# Designing a nanobody against the regulatory protein MerR

The target is the regulatory protein MerR from Actinomycetes, or possibly one domain of it. The site considered here combines helical surfaces with their neighbouring loops.

Target sequence: MAVDKLDDEDYPAWTMGQAADALDVQPAFLRSLDAAEVVQAHRSSGGHRRYSRRQLRLAARVRELFDDGMTLAAAERIVRLEDELAASRAENADLRRRLGEQAESTETERED

The binder is a 112-residue nanobody that starts as: EVQLVESGGGLVQAGGSLRLSCVASGITVENAFLAWYRQPPGNERDWVATIYLGNIDYADSVKGRFTVSRDNAKNTLYLQMNSLEPEDTATYYCWDIQNNIWGQGTLVTVSS

Predicted starting complex, target first:
Amino acid sequence: MAVDKLDDEDYPAWTMGQAADALDVQPAFLRSLDAAEVVQAHRSSGGHRRYSRRQLRLAARVRELFDDGMTLAAAERIVRLEDELAASRAENADLRRRLGEQAESTETERED
Amino acid sequence: EVQLVESGGGLVQAGGSLRLSCVASGITVENAFLAWYRQPPGNERDWVATIYLGNIDYADSVKGRFTVSRDNAKNTLYLQMNSLEPEDTATYYCWDIQNNIWGQGTLVTVSS
């Protein structure tokens, strides 16, 4: 398997046990989030749960919000909004980088 | 403080039925993120069912035989167990996933 798949935050590389260990939670916690359709695990060809890095981050965030006393409904909404905001900020940063590269190329050509 | 108290376990013949209760305090069962788990003698806890709002999900081994329900007026979660088999022998627990609180469990013994 190519190493560049591990750079993809949506690539489902982690087993449920590995994810639980990484998050310091019980595997039952992850199974329950999947059953509630809050953080739905991918399935391998053998039917085993697999989690992406993004899903680990989302599950960790749900645990934190629960520890702060929030209901599942509130935690789910907050996690969804935070995830959407992060995606929007990443897109914005990428667009600004491409615009800056375009402006640099134009400025370099003019100076000659 | 969240507290969960299971009851209704006992000795039953194969093919029989039991209804387990989980009486909750400190949370409202209607909105809670709850699960039933069971621990067979000498084994790890196994997932039985999860309930969140209108979503109920069951382990394959109990589908069609077990039913989860709530009585919001009594703040109680139920597990109706029909067509019991000796393999269903276990201590049954309810779990408040959000607050990470387990009940003390109720023992179900199914004799052949």
């Amino acid at each position: 398997m190519a190493v560049d798949k591990l750079d993809d935050e949506d690539y489902p590389a982690w087993t449920m046990g590995q994810a639980a260990d990484a998050l310091d939670v019980q595997p039952a916690f992850l199974r329950s989030l999947d059953a509630a359709e809050v953080v739905q695990a991918h399935r391998s060809s053998g039917g085993h749960r697999r989690y992406s890095r993004r899903q680990l981050r989302l599950a960790a965030r749900v645990r934190e919000l629960f520890d702060d006393g929030m209901t599942l409904a509130a935690a789910e909404r907050i996690v969804r909004l935070e995830d959407e905001l992060a995606a929007s900020r990443a897109e914005n940063a990428d667009l600004r980088r491409r615009l800056g590269e375009q402006a640099e190329s134009t400025e370099t050509e003019r100076e000659d | 403080e969240v507290q969960l108290v299971e009851s209704g376990g006992g000795l039953v013949q194969a093919g029989g039925s039991l209804r387990l209760s989980c009486v909750a305090s400190g949370i409202t069962v209607e909105n809670a993120f709850l699960a039933w788990y069971r621990q067979p003698p000498g084994n790890e806890r196994d997932w039985v069912a999860t309930i969140y709002l209108g979503n109920i999900d069951y382990a394959d081994s109990v589908k069609g035989r077990f039913t989860v329900s709530r009585d919001n007026a009594k703040n109680t979660l139920y597990l109706q167990m029909n067509s019991l088999e000796p393999e269903d022998t276990a201590t049954y627990y309810c779990w408040d996933i959000q607050n990470n609180i387990w009940g003390q469990g109720t023992l179900v013994t199914v004799s052949s």

All structures and outcomes here come from computation, and none has been confirmed by experiment. Residues are numbered sequentially along each chain, not by an antibody scheme. Each round mutates the template, meaning the best design so far. The first template is the starting nanobody, which cannot be placed reliably on the target.

## Round 1

Is F33L/I97V predicted to be deleterious to binding? Yes, it is, and the template stays. Binder position 33 in CDR1 loses its aromatic ring, and position 97 in CDR3 loses a methyl group. Both remain hydrophobic, but with neither design reliably placed, contacts cannot explain the decline.

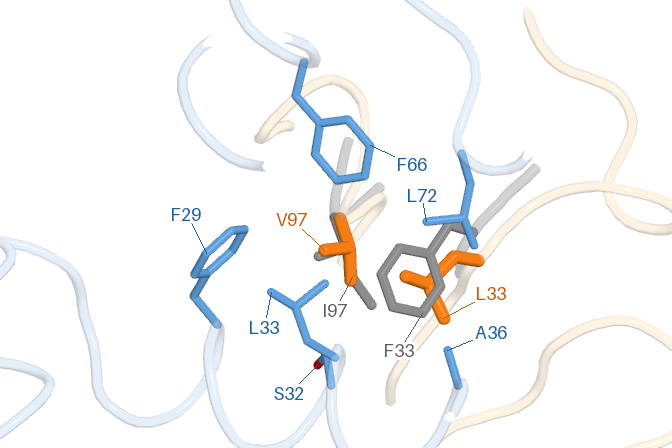
F33L/I97V near target F29, S32, F66 and L72, with old side chains in gray, new ones in orange and target residues in blue. Only one of the repeated predictions is pictured each time, with dashes for its possible hydrogen bonds; the discussion ignores those that don't recur across predictions.

## Round 2

How does F33L/Y52E change predicted binding? It erodes it. The ring at binder position 33 is again removed, while Y52 in CDR2 becomes an acid. Losing two aromatic surfaces may be costly, though there is no dependable structure to support that inference.

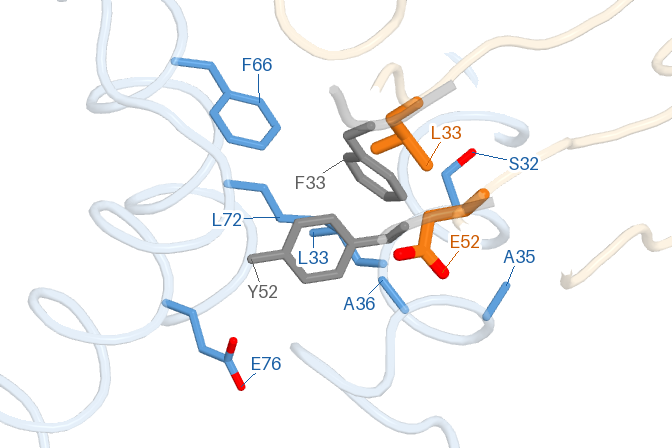
F33L/Y52E beside target L33, A36, F66, L72 and E76.

## Round 3

Can the F33W/D57T/I97L variant out-bind the template? No, its predicted binding falls short. The mutations enlarge the CDR1 ring, remove a negative charge from CDR2 and move a side-chain branch in CDR3. The binder's placement remains uncertain, so the cause is unresolved.

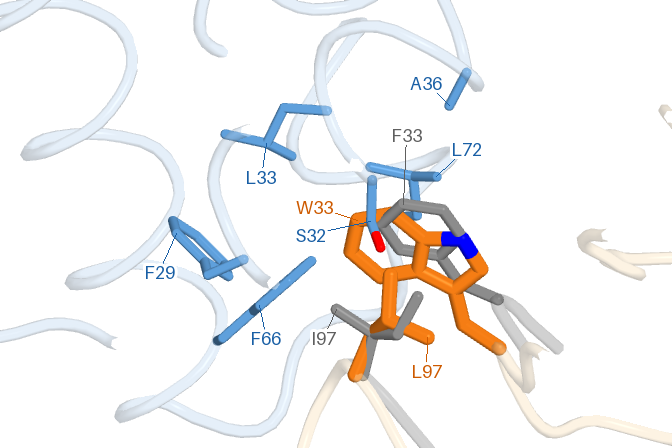
F33W and I97L with target F29, S32, F66 and L72.

## Round 4

Is Y52H/I97Q a gain-of-affinity pair? No, it reduces predicted affinity. Binder position 52 takes a smaller, more polar ring, and position 97 exchanges hydrocarbon for an amide. There are no trustworthy contacts to interpret, and the starting nanobody remains the template.

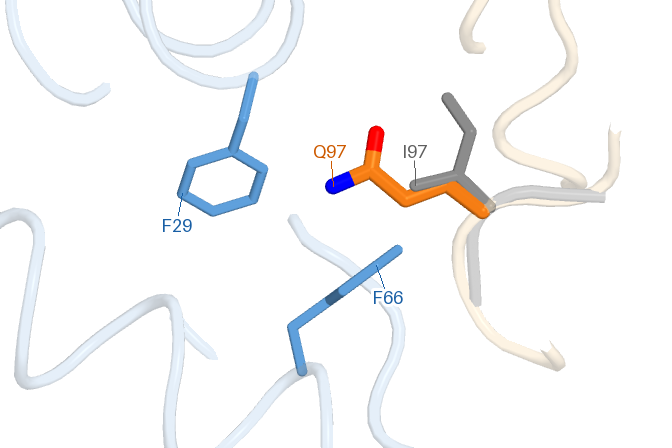
I97Q near target F29 and F66, with the old binder overlaid on the new pose.

## Round 5

Would the I97V/N100S variant bind better or worse than the template? Better, by prediction, and it becomes the new template.

The binder now adopts a well-defined pose. In CDR3, V97 rests against target F29 and S32, while S100 only brushes target R63. Shorter side chains may let this loop settle against the helices. I97V also appeared in the losing pair of round 1, so it is no guarantee of improvement, and neither mutation can be credited alone.

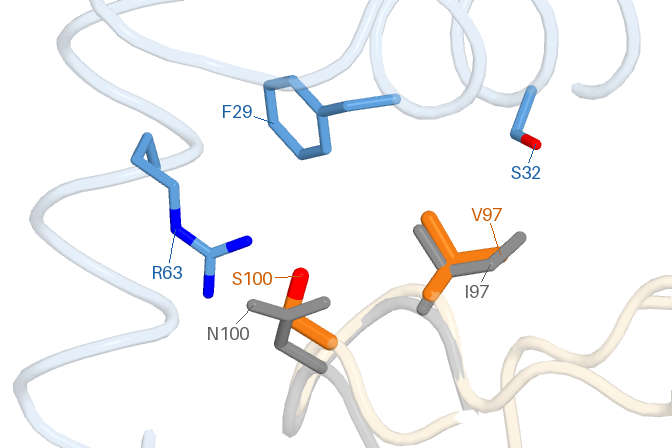
I97V/N100S beside target F29, S32 and R63.

## Round 6

Is Y52W/D57M expected to harm binding? Yes, severely, and the pose becomes uncertain. In the template, binder Y52 lies against target L72 and A73 and hydrogen-bonds to the A73 backbone, whereas binder D57 merely grazes target A35. Tryptophan is bulkier and lacks tyrosine's hydroxyl, so it plausibly disturbs that fit, although D57M may contribute.

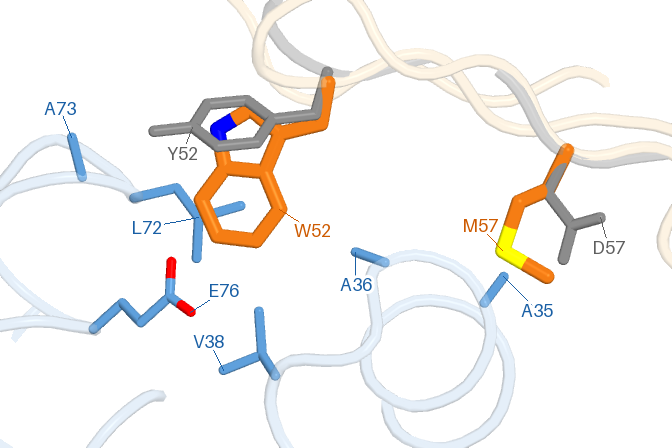
Y52W/D57M overlaid on the template's pose, near target A35, L72 and A73.

## Round 7

What does F33W/W95A do to predicted binding? It erodes it sharply, leaving no reliable pose. Binder F33 normally sits in a largely hydrophobic patch formed by target S32, L33, A36, F66 and L72, while W95 in CDR3 covers target A28 and F29. The larger ring may crowd the first patch, and alanine probably leaves the second uncovered.

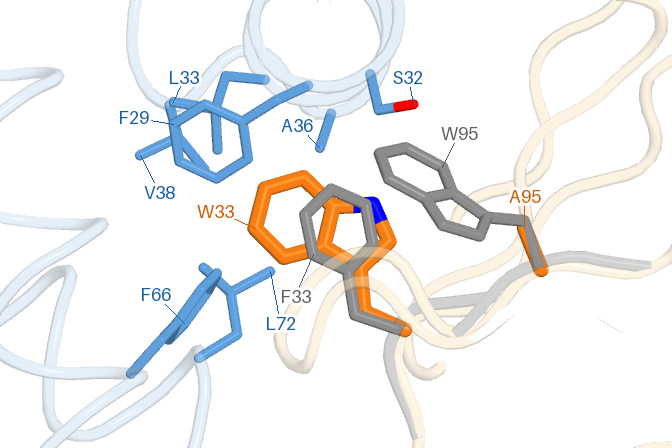
F33W/W95A overlaid on the template's pose, near target F29, L33, F66 and L72.

## Round 8

Can F33D/Q98R bind more tightly than the template? No, it falls far short in the prediction, and its placement is unclear. Aspartate brings a charge to the nonpolar patch that binder F33 occupied, a likely penalty. Q98 in CDR3 also had much to lose: it touched target F66, hydrogen-bonded to the backbone of target M70, and bonded to target R63 through its own backbone.

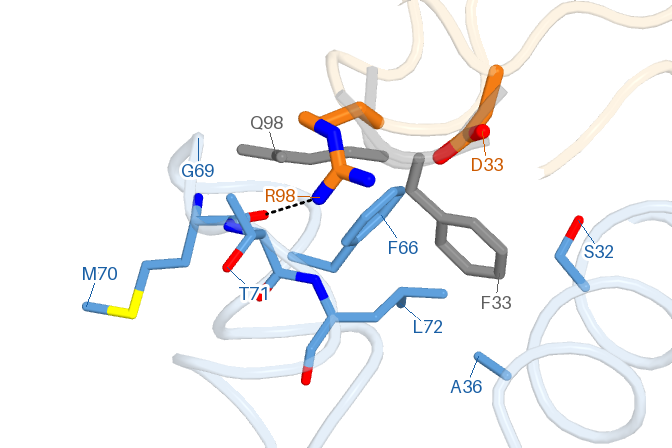
F33D/Q98R with target S32, F66, M70 and L72.

## Round 9

Does Y52V/S100T bring a gain in affinity? No, predicted affinity drops steeply, and no clear pose remains. Valine cannot reproduce the hydrogen bond from binder Y52 to target A73 and is probably too short to cover target L72. Binder S100 had only a glancing contact with target R63, but an effect of threonine's extra methyl cannot be excluded.

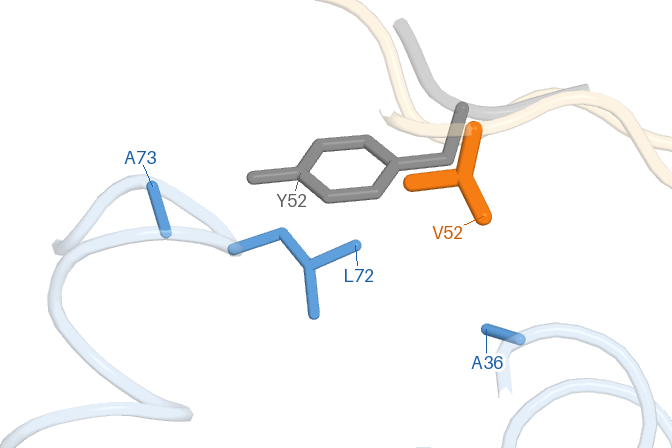
Y52V beside target A36, L72 and A73.

## Round 10

Would the V97I/Q98R variant bind the target more or less tightly than the template? Much less tightly, as modelled, with the binder no longer reliably placed. Isoleucine restores a methyl where binder V97 meets target F29 and S32. Arginine puts a broad, charged group where binder Q98 meets target F66 and M70. Either could crowd CDR3 away from the surface.

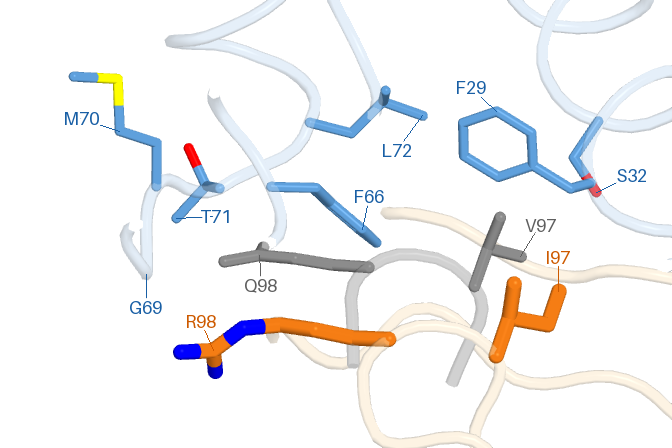
V97I/Q98R near target F29, S32, F66 and M70.

## Round 11

Is V97A/S100W deleterious to predicted binding? Yes, strongly, and the pose loses definition. Alanine probably gives up much of binder V97's packing against target F29 and S32, while tryptophan demands far more room than serine beside target R63. The round 5 design remains the template.

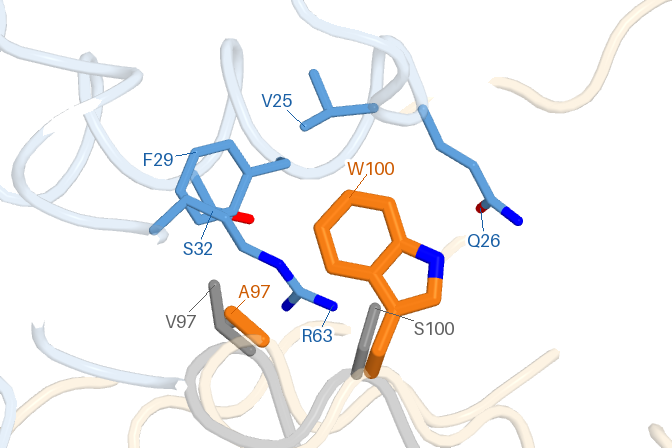
V97A/S100W with target Q26, F29, S32 and R63.

## Round 12

How does D57K/Q98K alter predicted binding? It boosts it greatly, and both lysines join the template.

Binder D57 only skimmed target A35, but K57 forms a salt bridge with target E37, so the charge reversal appears to suit this acidic spot. Binder K98 keeps glutamine's interactions with target R63, F66 and M70, adding packing against G69 and M70 and a hydrogen bond to the G69 backbone. Lysine's flexible hydrocarbon stem and terminal amine seem well matched to a nonpolar surface beside backbone carbonyls.

Elsewhere, binder Y37 gains contact with target R31, binder W95 trades target F29 for Q26, and binder F33 loses target L33. The two mutations' shares of the gain cannot be separated.

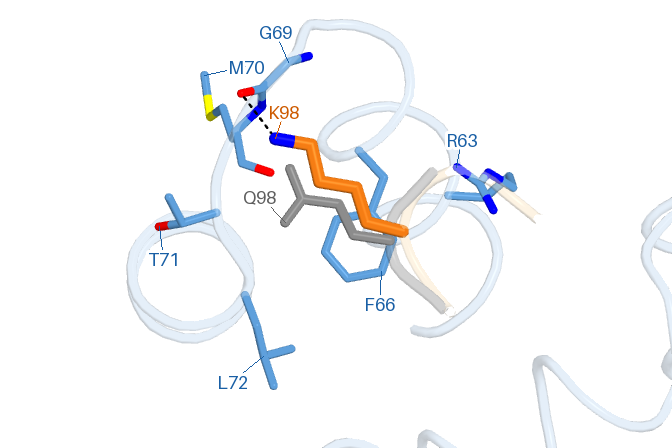
Q98K beside target R63, F66, G69 and M70.

## Round 13

Can the V97I/K98R variant out-bind this template? No, it is predicted to fall far short, with no dependable pose. Arginine preserves the charge of binder K98 but may not reproduce its fit against target G69 and M70. As in round 10, it arrives with isoleucine, which could instead disrupt the packing on target F29 and S32.

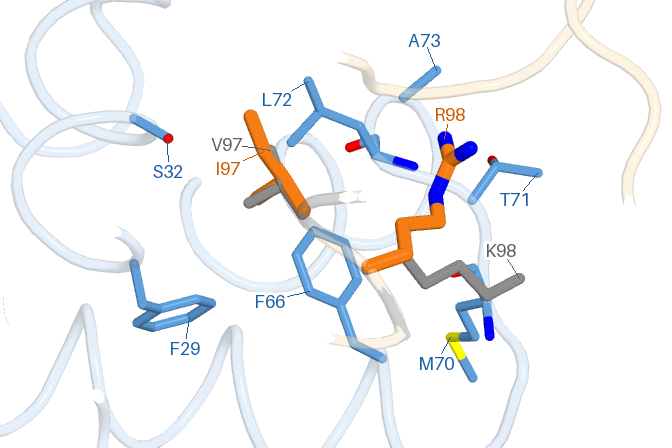
V97I/K98R overlaid on the template's pose, near target F29, S32, F66 and M70.

## Round 14

Is T50W/K57M/K98Q a gain-of-affinity combination? No, computed affinity falls heavily, and the placement becomes unreliable. Methionine cannot keep binder K57's salt bridge to target E37, and glutamine at binder position 98 previously lacked lysine's contacts with target G69. T50 in CDR2 only just reaches target A35, but that need not mean there is room for tryptophan.

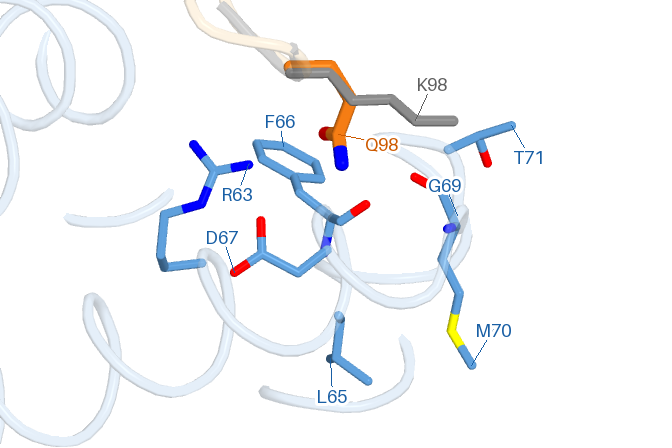
K98Q overlaid on the template's pose, near target R63, F66, G69 and M70.

## Round 15

Would Y52E/V97Y bind better or worse than the template? Far worse, according to the prediction, which yields no settled pose. Glutamate removes the binder ring that covers target L72 and A73. Tyrosine adds a large ring where compact binder V97 meets target F29 and S32. Lost packing and crowding are both plausible causes.

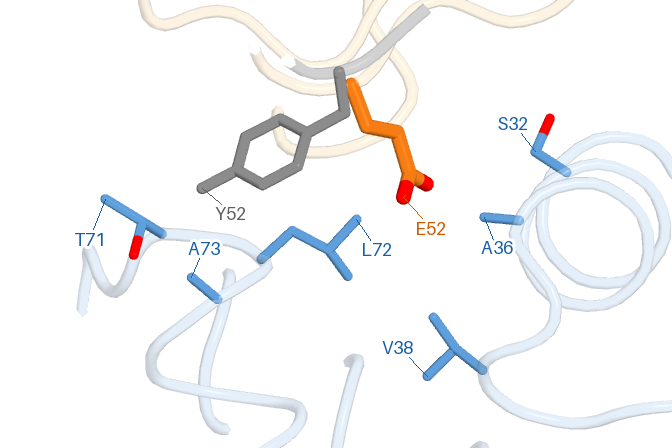
Y52E overlaid on the template's pose, near target T71, L72 and A73.

## Round 16

Is K57D/K98R/S100N predicted to damage binding? Yes, greatly, and the pose is again uncertain. Aspartate at binder position 57 would face target E37 with a like charge. Arginine may upset binder K98's bonds to the target backbone, and asparagine replaces binder S100, which in this template hydrogen-bonds to target R63. The round 12 design stays.

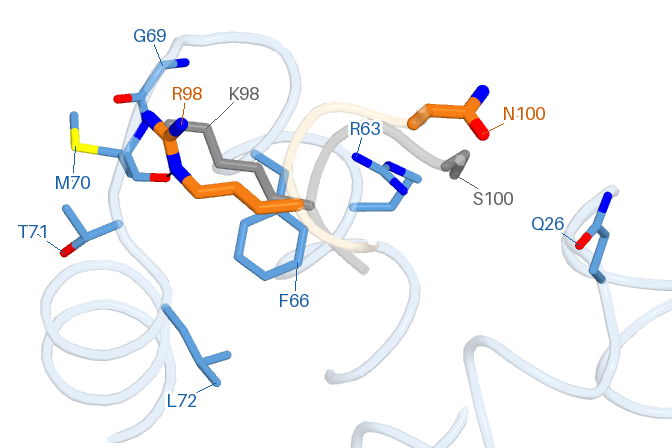
K98R and S100N with target Q26, R63, G69 and M70.

## Round 17

What effect does G54D/W95F/N99G have on predicted binding? It boosts it, and all three mutations carry forward.

Binder W95 touched target Q26 and A28 and hydrogen-bonded to S32, whereas F95 keeps only A28. However, binder F33 regains target L33, and the backbone of binder S100 now hydrogen-bonds to target Q26. Positions 54 in CDR2 and 99 in CDR3 make no persistent target contact before or after. The smaller ring or the flexible glycine may let the binder reseat, but the contacts do not identify the cause.

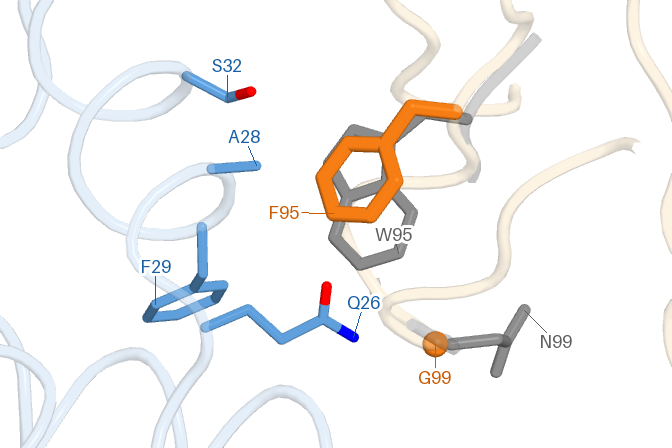
W95F and N99G with target Q26, A28, F29 and S32.

## Round 18

Can F33Y/Y52E out-bind the template? No, its modelled binding falls short, and the template stays.

Binder Y33 gains a hydrogen bond to the backbone of target S32 and keeps F66 and L72, but loses packing against S32, L33 and A36. Binder E52 lies against target T71 and L72 and bonds to the L72 backbone, giving up A73. Binder K98 also loses its interactions with target R63 and G69. The new polar contacts apparently do not repay these losses.

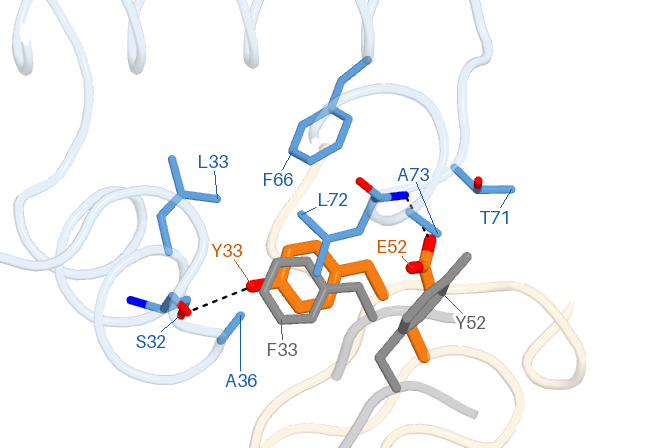
F33Y/Y52E beside target S32, F66, T71, L72 and A73.

## What this target wants from a binder

The best design is that of round 17. It carries G54D/D57K/W95F/I97V/Q98K/N99G/N100S, has a confidently modelled interface and is predicted to bind far better than the start.

Its sequence is: EVQLVESGGGLVQAGGSLRLSCVASGITVENAFLAWYRQPPGNERDWVATIYLDNIKYADSVKGRFTVSRDNAKNTLYLQMNSLEPEDTATYYCFDVKGSIWGQGTLVTVSS

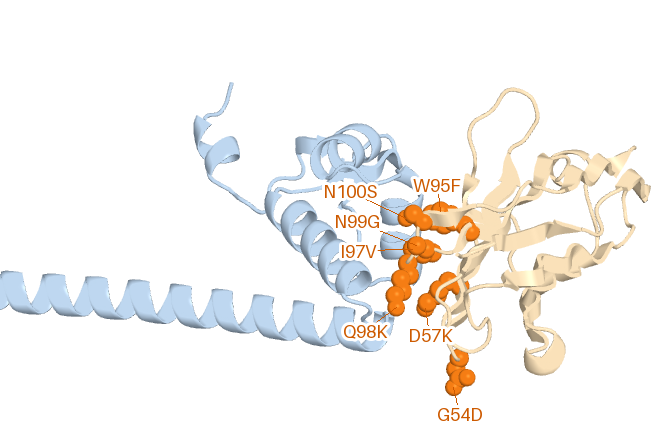
The whole final complex, with the target in pale blue, the binder in pale orange and side chains that differ from the start as orange spheres.

The predictions favor phenylalanine at binder position 33, against target L33, A36, F66 and L72, and tyrosine at 52, where it both packs and bonds to the backbone of target A73. They favor lysines at 57 and 98, tested as a pair, to meet target E37 and the backbone of target G69 and M70.

In CDR3, the preferred combination puts F95 on target A28, compact V97 on target F29 and S32, and small S100 beside target Q26. The binder's framework also contributes, although these positions were never varied: Y37 engages target A28, R31 and S32, W47 covers target R31 and A35, and W102 meets target Q26 and A28.

The predictions disfavor variants that replace binder F33 or Y52, resize V97, enlarge S100, remove the positive charge at 57 or put arginine at 98. Because every round combined mutations, these preferences are firmer for the combinations than for any single residue.